Scientist: The target is the ribonuclease P protein component from Lentisphaerota: MGRDPVQFGKATLKKEEKLCLHSEFDYVRCSGREFPGRLMLMVVAESPNPSGGIPRFGVICSRRFSGKAVIRNRARRLIKESFRLIKNNIRPCNVLFITRKALLGKKLLDVQKEMMYLLAKANFWIKND

The starting minibinder is: MSREEREEEREFYEEIVMELLDIYFFIRRILRRLERRGEESEITRELRRLKMAVFYLMLEAVAESQ

Here is the predicted structure of the unmutated complex.
Amino acid sequence: MGRDPVQFGKATLKKEEKLCLHSEFDYVRCSGREFPGRLMLMVVAESPNPSGGIPRFGVICSRRFSGKAVIRNRARRLIKESFRLIKNNIRPCNVLFITRKALLGKKLLDVQKEMMYLLAKANFWIKND
Amino acid sequence: MSREEREEEREFYEEIVMELLDIYFFIRRILRRLERRGEESEITRELRRLKMAVFYLMLEAVAESQ
């Protein structure tokens, strides 16, 4: 549905910005560093692309987070939307977000603030100044 | 493997990830209490090793869930 590349204050996510292949997740497993947050655990690795690449992300949100698919899909959307809104300030990386129960009932700004904090702590945040 | 079997296996490993995540954070809570007291005993050192082992097992389960 995000077919319009025009940026009326919002960036679109492209397929190449999502981690899809087993090898991509295996790379994060072998090379990543963990950054624990209240709402999520972030695991981040440098981009394996020798030309620099782009920031790419994955989300893990299981039935144990919630048995209701609607709630799980909302949590995935909050992570996706937070990443989309801030991706231009993220250095090339492969990053995995694993949701924690405290994320239940949180709003986009809550998730975005923690994501930014964790990325900054990991030295993957690009300041505009 | 059928599409249904792949989905069931993915969901199984995703649940394992969440269980290991709970264990990781539980160990982390214990460690923070010990570290706040300045406790640098064998218990503290072994819990740090265990926490990292749990973390790496969790990431292996993530890879299996894909």

Colleague: All the structures and effects on binding here come from computation, not experiment.

Scientist: The first mutant combines E14F and L21H in binder helix 1, where E14 grazes target S62 and L21 rests on target L41. Which way does predicted binding move?

Colleague: Sharply downward, so the starting design remains the incumbent, our best so far. No reliable bound arrangement emerges. Polar histidine may suit the greasy L41 poorly, but either edit could be responsible.

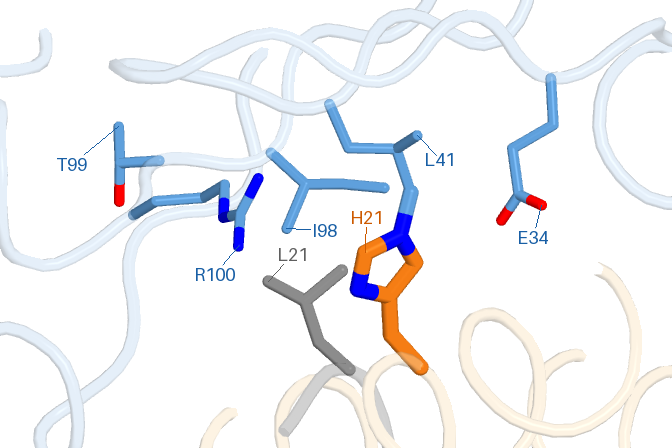
L21H, with the old side chain in gray, the new in orange, and target residues including E34, L41 and I98 in blue. Only one of the repeated predictions is pictured each time, with dashes for its possible hydrogen bonds; the text counts only contacts that most of the models share.

Scientist: Binder M18, in helix 1, lies against target R64. Is M18W likely to harm binding?

Colleague: Yes, the prediction is severe harm, and the incumbent stays. The mutant cannot be placed with confidence, so contacts offer no explanation. Perhaps this particular sequence has trouble accommodating the bulky ring.

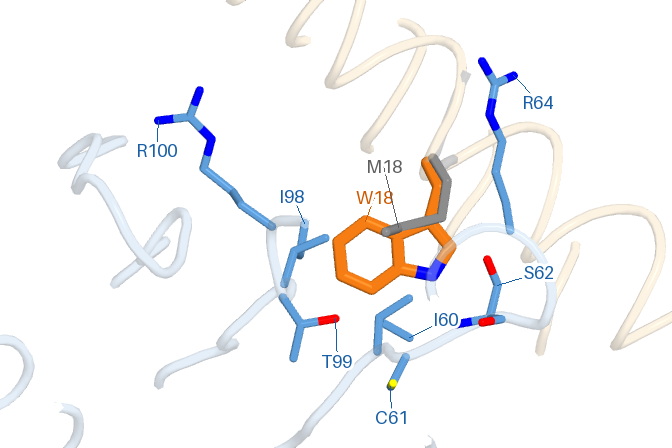
M18W laid onto the incumbent's pose, near target S62, R64 and R100.

Scientist: Binder F25 touches target P36, L41 and R100, while F55, in helix 2, meets target E34, L41 and V43. Is predicted binding diminished by F25E with F55V?

Colleague: Yes, diminished, with no dependable pose, and neither edit is kept. Removing both aromatic rings probably sacrifices hydrophobic packing, though their contributions cannot be separated.

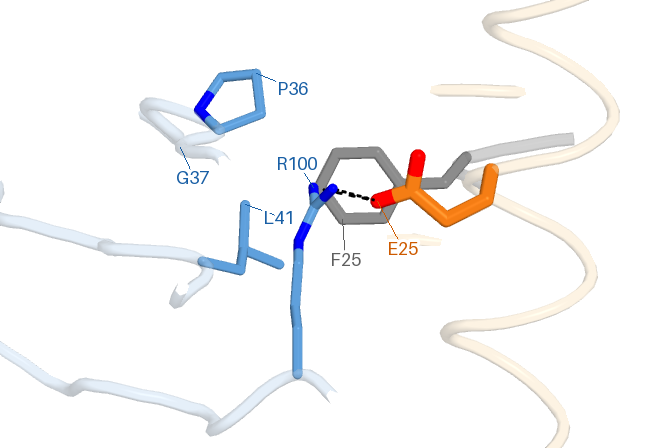
F25E beside target P36, G37, L41 and R100.

Scientist: Take that same binder F25, against target P36, L41 and R100. In which direction does F25Y move binding?

Colleague: Strongly upward in the prediction, making this the incumbent. Y25 gives up L41, keeps P36 and R100, and hydrogen-bonds to the target backbone at G37 and M40. The added hydroxyl probably anchors a ring that still packs well. Elsewhere, binder M18 reaches target F65 and binder E60 forms a salt bridge with target R29.

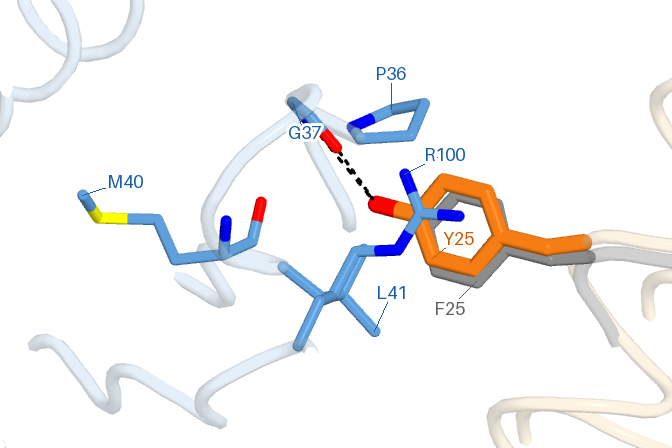
F25Y among target P36, G37, M40 and R100.

Scientist: Binder V62, late in helix 2, sits against target L96. Is V62E likely to be harmful?

Colleague: Yes, it is predicted to be very harmful, and it is dropped. The binder's placement becomes uncertain. A likely reason is the cost of stripping water from a charged carboxylate to set it against a hydrophobic surface.

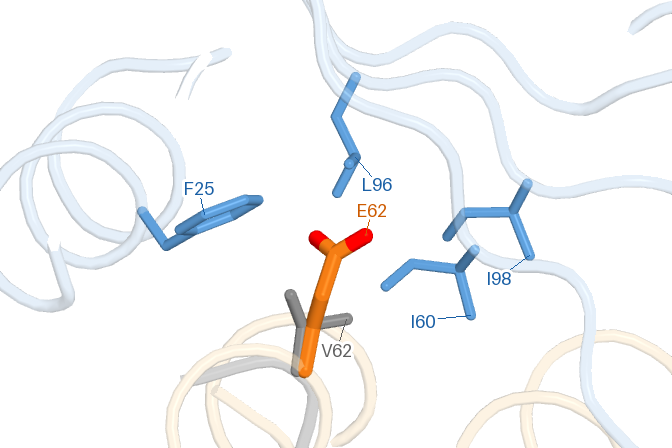
V62E overlaid on the incumbent's pose, with target F25, I60, L96 and I98.

Scientist: Binder E19 lies along target R64 and forms a salt bridge with it, while K51, in helix 2, only brushes target E34. Do E19D and K51E together diminish binding?

Colleague: Yes, predicted binding falls steeply, with no convincing pose, so the incumbent stands. Shorter aspartate may reach R64 poorly, and the new glutamate may repel E34. The pair doesn't tell us which matters.

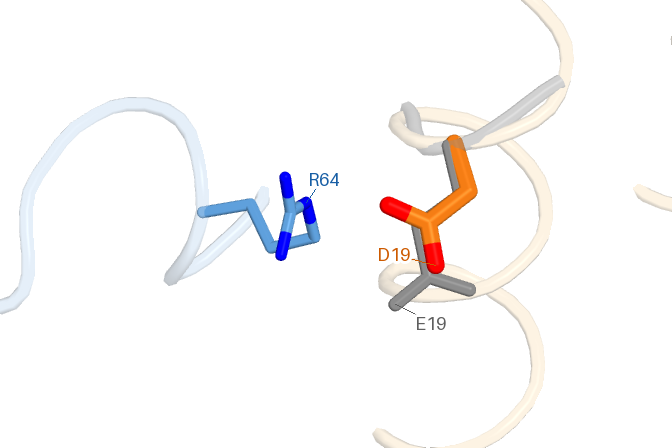
E19D superimposed on the incumbent's pose, beside target R64.

Scientist: Binder Y25 contacts target P36 and R100 and bonds to the backbone of G37 and M40. Which way does binding go with Y25D?

Colleague: Far downward, as modelled, so tyrosine stays. D25 forms a salt bridge with target R100 but loses the ring's packing and backbone bonds, and binder R28 now sits near the like-charged R100. Charge pairing apparently cannot replace what tyrosine supplies.

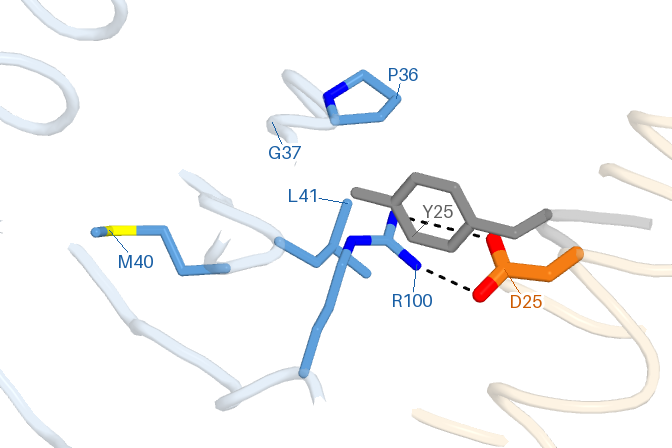
Y25D with target P36, G37, M40 and R100.

Scientist: Binder M18 now touches target R64 and F65. Would M18L be likely to hurt?

Colleague: Yes, a large loss is predicted, and the edit is set aside. L18 keeps both neighbours and adds target S62, so the contacts don't explain the drop. Branched leucine may fit this spot less comfortably than flexible methionine.

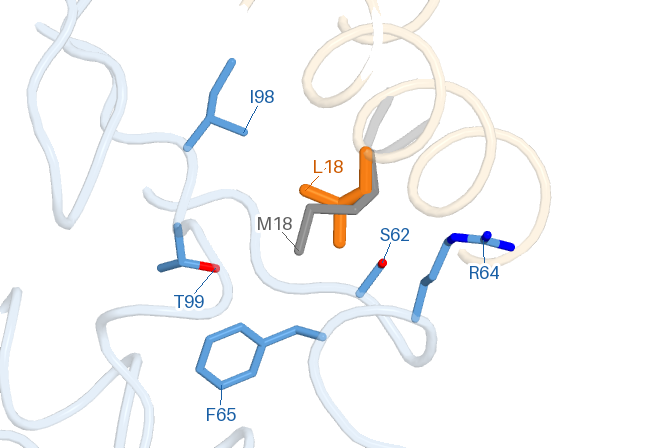
M18L near target S62, R64 and F65.

Scientist: Next come V17I and Y25F. Binder V17, in helix 1, rests on target I98, and Y25 has its ring packing and bonds to target G37 and M40. Is binding diminished?

Colleague: Yes, greatly, by the prediction, and neither edit carries forward. I17 shifts to target I60. Binder F25 touches target P36, L41 and R100 but has no hydroxyl for the backbone bonds. That undoes the earlier gain and plausibly explains much of the loss, leaving the effect of V17I unknown.

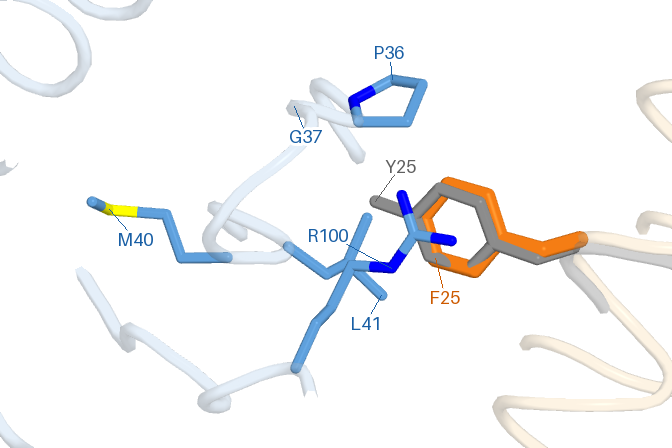
Y25F beside target P36, G37, M40 and L41.

Scientist: Binder F55 covers target E34, L41 and V43. What is the direction of any change with F55H?

Colleague: Downward: predicted binding deteriorates badly, and the incumbent holds. There is no trustworthy pose to inspect. Histidine is aromatic too, but smaller and more polar, which probably makes it a poor partner for leucine and valine.

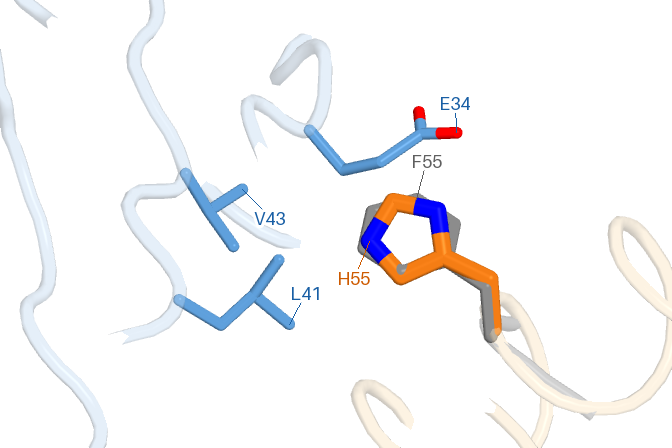
F55H laid onto the incumbent's pose, against target E34, L41 and V43.

Scientist: Binder L59, in helix 2, leans on target R29 and V43. Is L59M likely to be harmful?

Colleague: No, it is predicted to be beneficial, and this mutant becomes the incumbent. M59 keeps those partners and adds target V28, probably because its longer, unbranched chain reaches farther. Over in helix 1, binder E8 gains a salt bridge with target R63 and binder E14 meets target I60, so the benefit may not be wholly local.

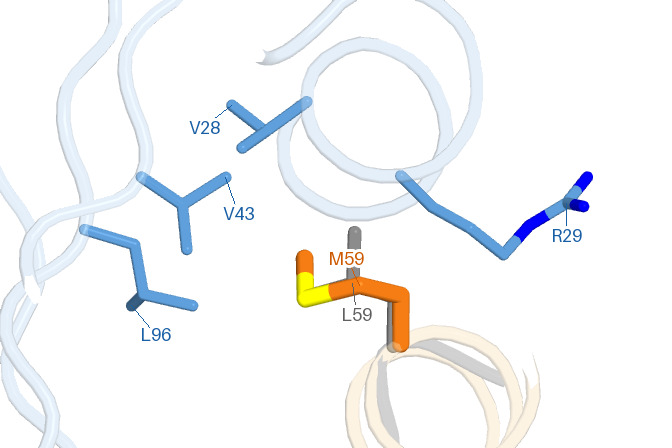
L59M among target V28, R29, V43 and L96.

Scientist: Binder M52, also in helix 2, touches target E34. Is binding diminished in the M52L mutant?

Colleague: No, predicted binding is about the same, and the incumbent is retained. L52 makes no lasting contact with the target, which suggests that methionine's touch on E34 contributes little.

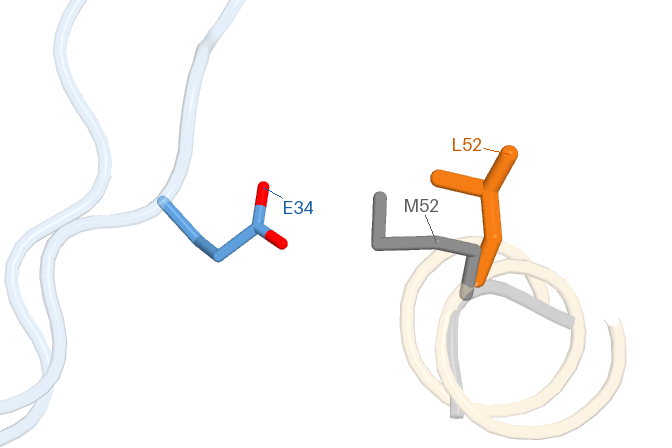
M52L near target E34.

Scientist: What about M52H with Q66L? M52 has that contact with target E34, and Q66, at the binder's tail, lies on the target's F25. Which way does binding move?

Colleague: Downward in the prediction, so both are discarded. H52 has no steady partner, while L66 touches target H22 and F25. The distant salt bridge from binder E8 to target R63 disappears. Extra packing at the tail seems insufficient, but neither edit can be blamed alone.

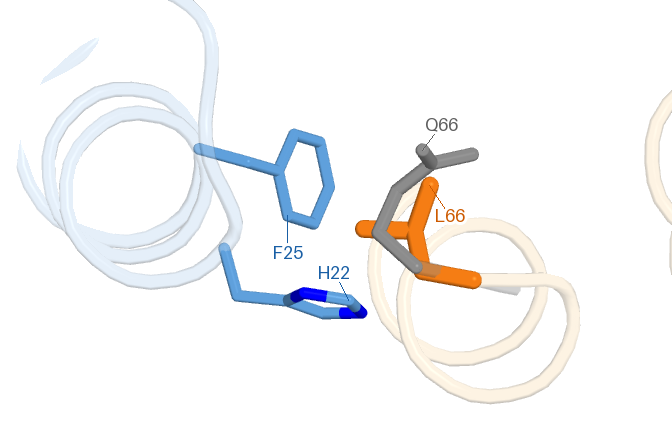
Q66L beside target H22 and F25.

Scientist: Binder V17 sits against target I98. Is V17M likely to do harm?

Colleague: Yes, weaker binding is predicted, and valine stays. M17 still touches I98, but binder E8 and E15 lose contacts with target R63, and binder E14 leaves target I60. The longer side chain may nudge helix 1 out of position.

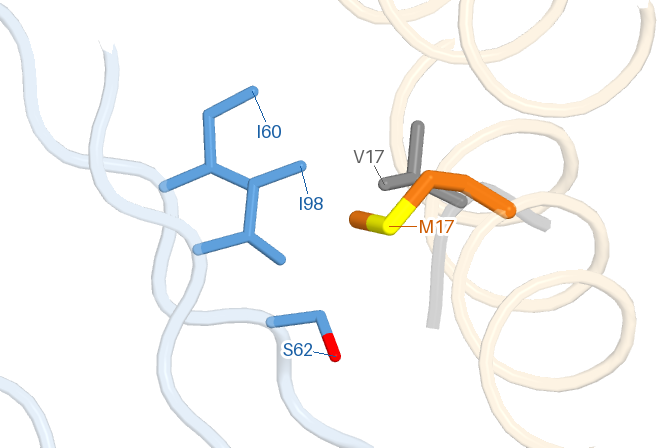
V17M with target I60, S62 and I98.

Scientist: Now Y25F with Q66G. In this incumbent, Y25 touches target P36 and R100 and bonds to the G37 backbone, while binder Q66 rests on target F25. Is binding diminished?

Colleague: Yes, the computed loss is large, and the incumbent survives. Binder F25 keeps the ring packing and adds target L41, but the backbone bond is gone, and G66 merely skims target H22. The missing hydroxyl is again a likely cause, though glycine may contribute.

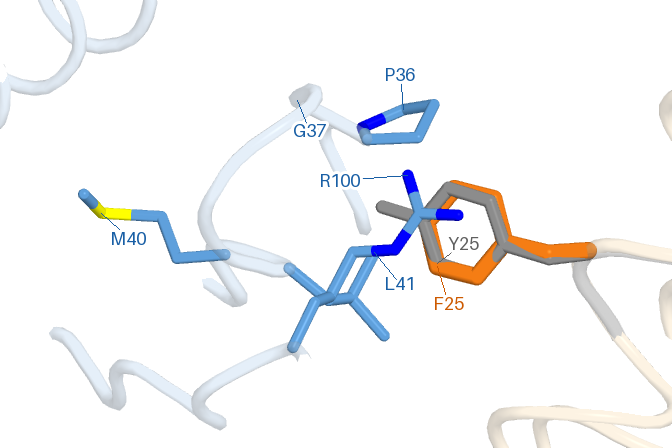
Y25F among target P36, G37, L41 and R100.

Scientist: Consider M18W with F26A, both in helix 1. Binder M18 now contacts target R64, F65 and R100, whereas binder F26 has no persistent target contact. In which direction does binding change?

Colleague: Upward: predicted binding improves, and both edits enter the incumbent. W18 keeps those neighbours and adds target K101, and its broad ring plausibly suits the long arginine and lysine side chains. Yet M18W alone fared very badly in the starting design. Removing F26 might let the binder settle differently, but F25Y and L59M are also present now, so the reversal cannot be credited to F26A alone.

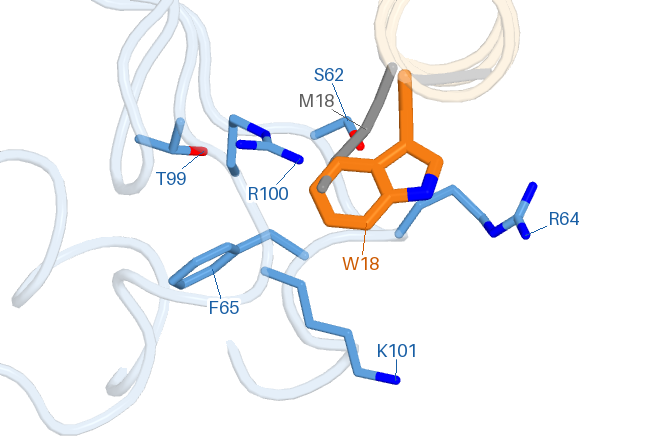
M18W surrounded by target R64, F65, R100 and K101.

Scientist: Binder E15, in helix 1, forms a salt bridge with target R63 and lies against target R64. Is E15D likely to be harmful?

Colleague: No, it is predicted to be roughly neutral, and glutamate stays. D15 preserves both interactions and adds a hydrogen bond to target S62, while binder E8 loses its bridge to R63. The gains and losses may cancel.

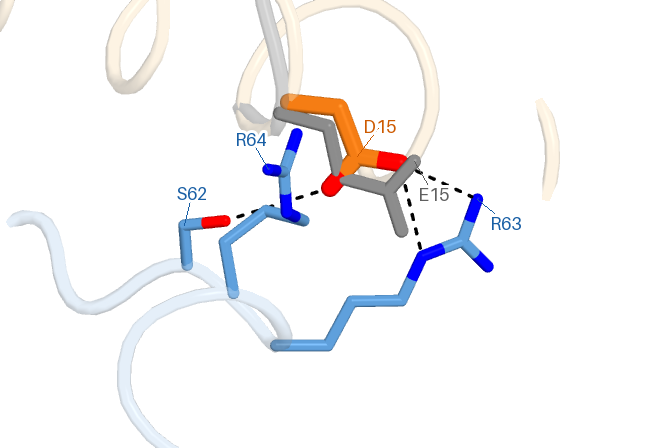
E15D beside target S62, R63 and R64.

Scientist: Which design comes out best overall?

Colleague: The one carrying M18W, F25Y, F26A and L59M. It is predicted to bind far better than the start, with a confidently modelled interface. Its sequence is: MSREEREEEREFYEEIVWELLDIYYAIRRILRRLERRGEESEITRELRRLKMAVFYLMMEAVAESQ

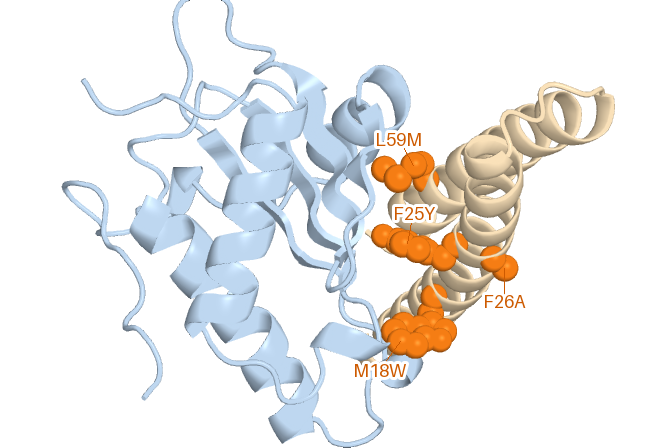
The whole final complex, with the target pale blue, the binder pale orange and side chains that differ from the start as orange spheres.

Scientist: So what does this target want from a binder?

Colleague: The predictions most clearly favor tyrosine at binder position 25, with its ring against target P36 and R100 and its hydroxyl at the G37 backbone. Phenylalanine and aspartate both do far worse.

Along helix 2 they favor hydrophobic side chains: F55 over target E34 and V43, M59 reaching target V28, and V62 against target I60 and L96. Avoid histidine at 55 and glutamate at 62. Binder position 52 tolerates leucine.

Along helix 1 they favor compact valine over methionine at 17, and the best design keeps L21 on target L41. Its acidic E8, E11, E15 and E19 pair with target R63 or R64, and either acid serves at 15. Position 18 depends on context: leucine does poorly, and tryptophan is favored only in the design that also has Y25, A26 and M59. Avoid judging an edit by added contacts alone, since several mutants gain them while losing predicted binding.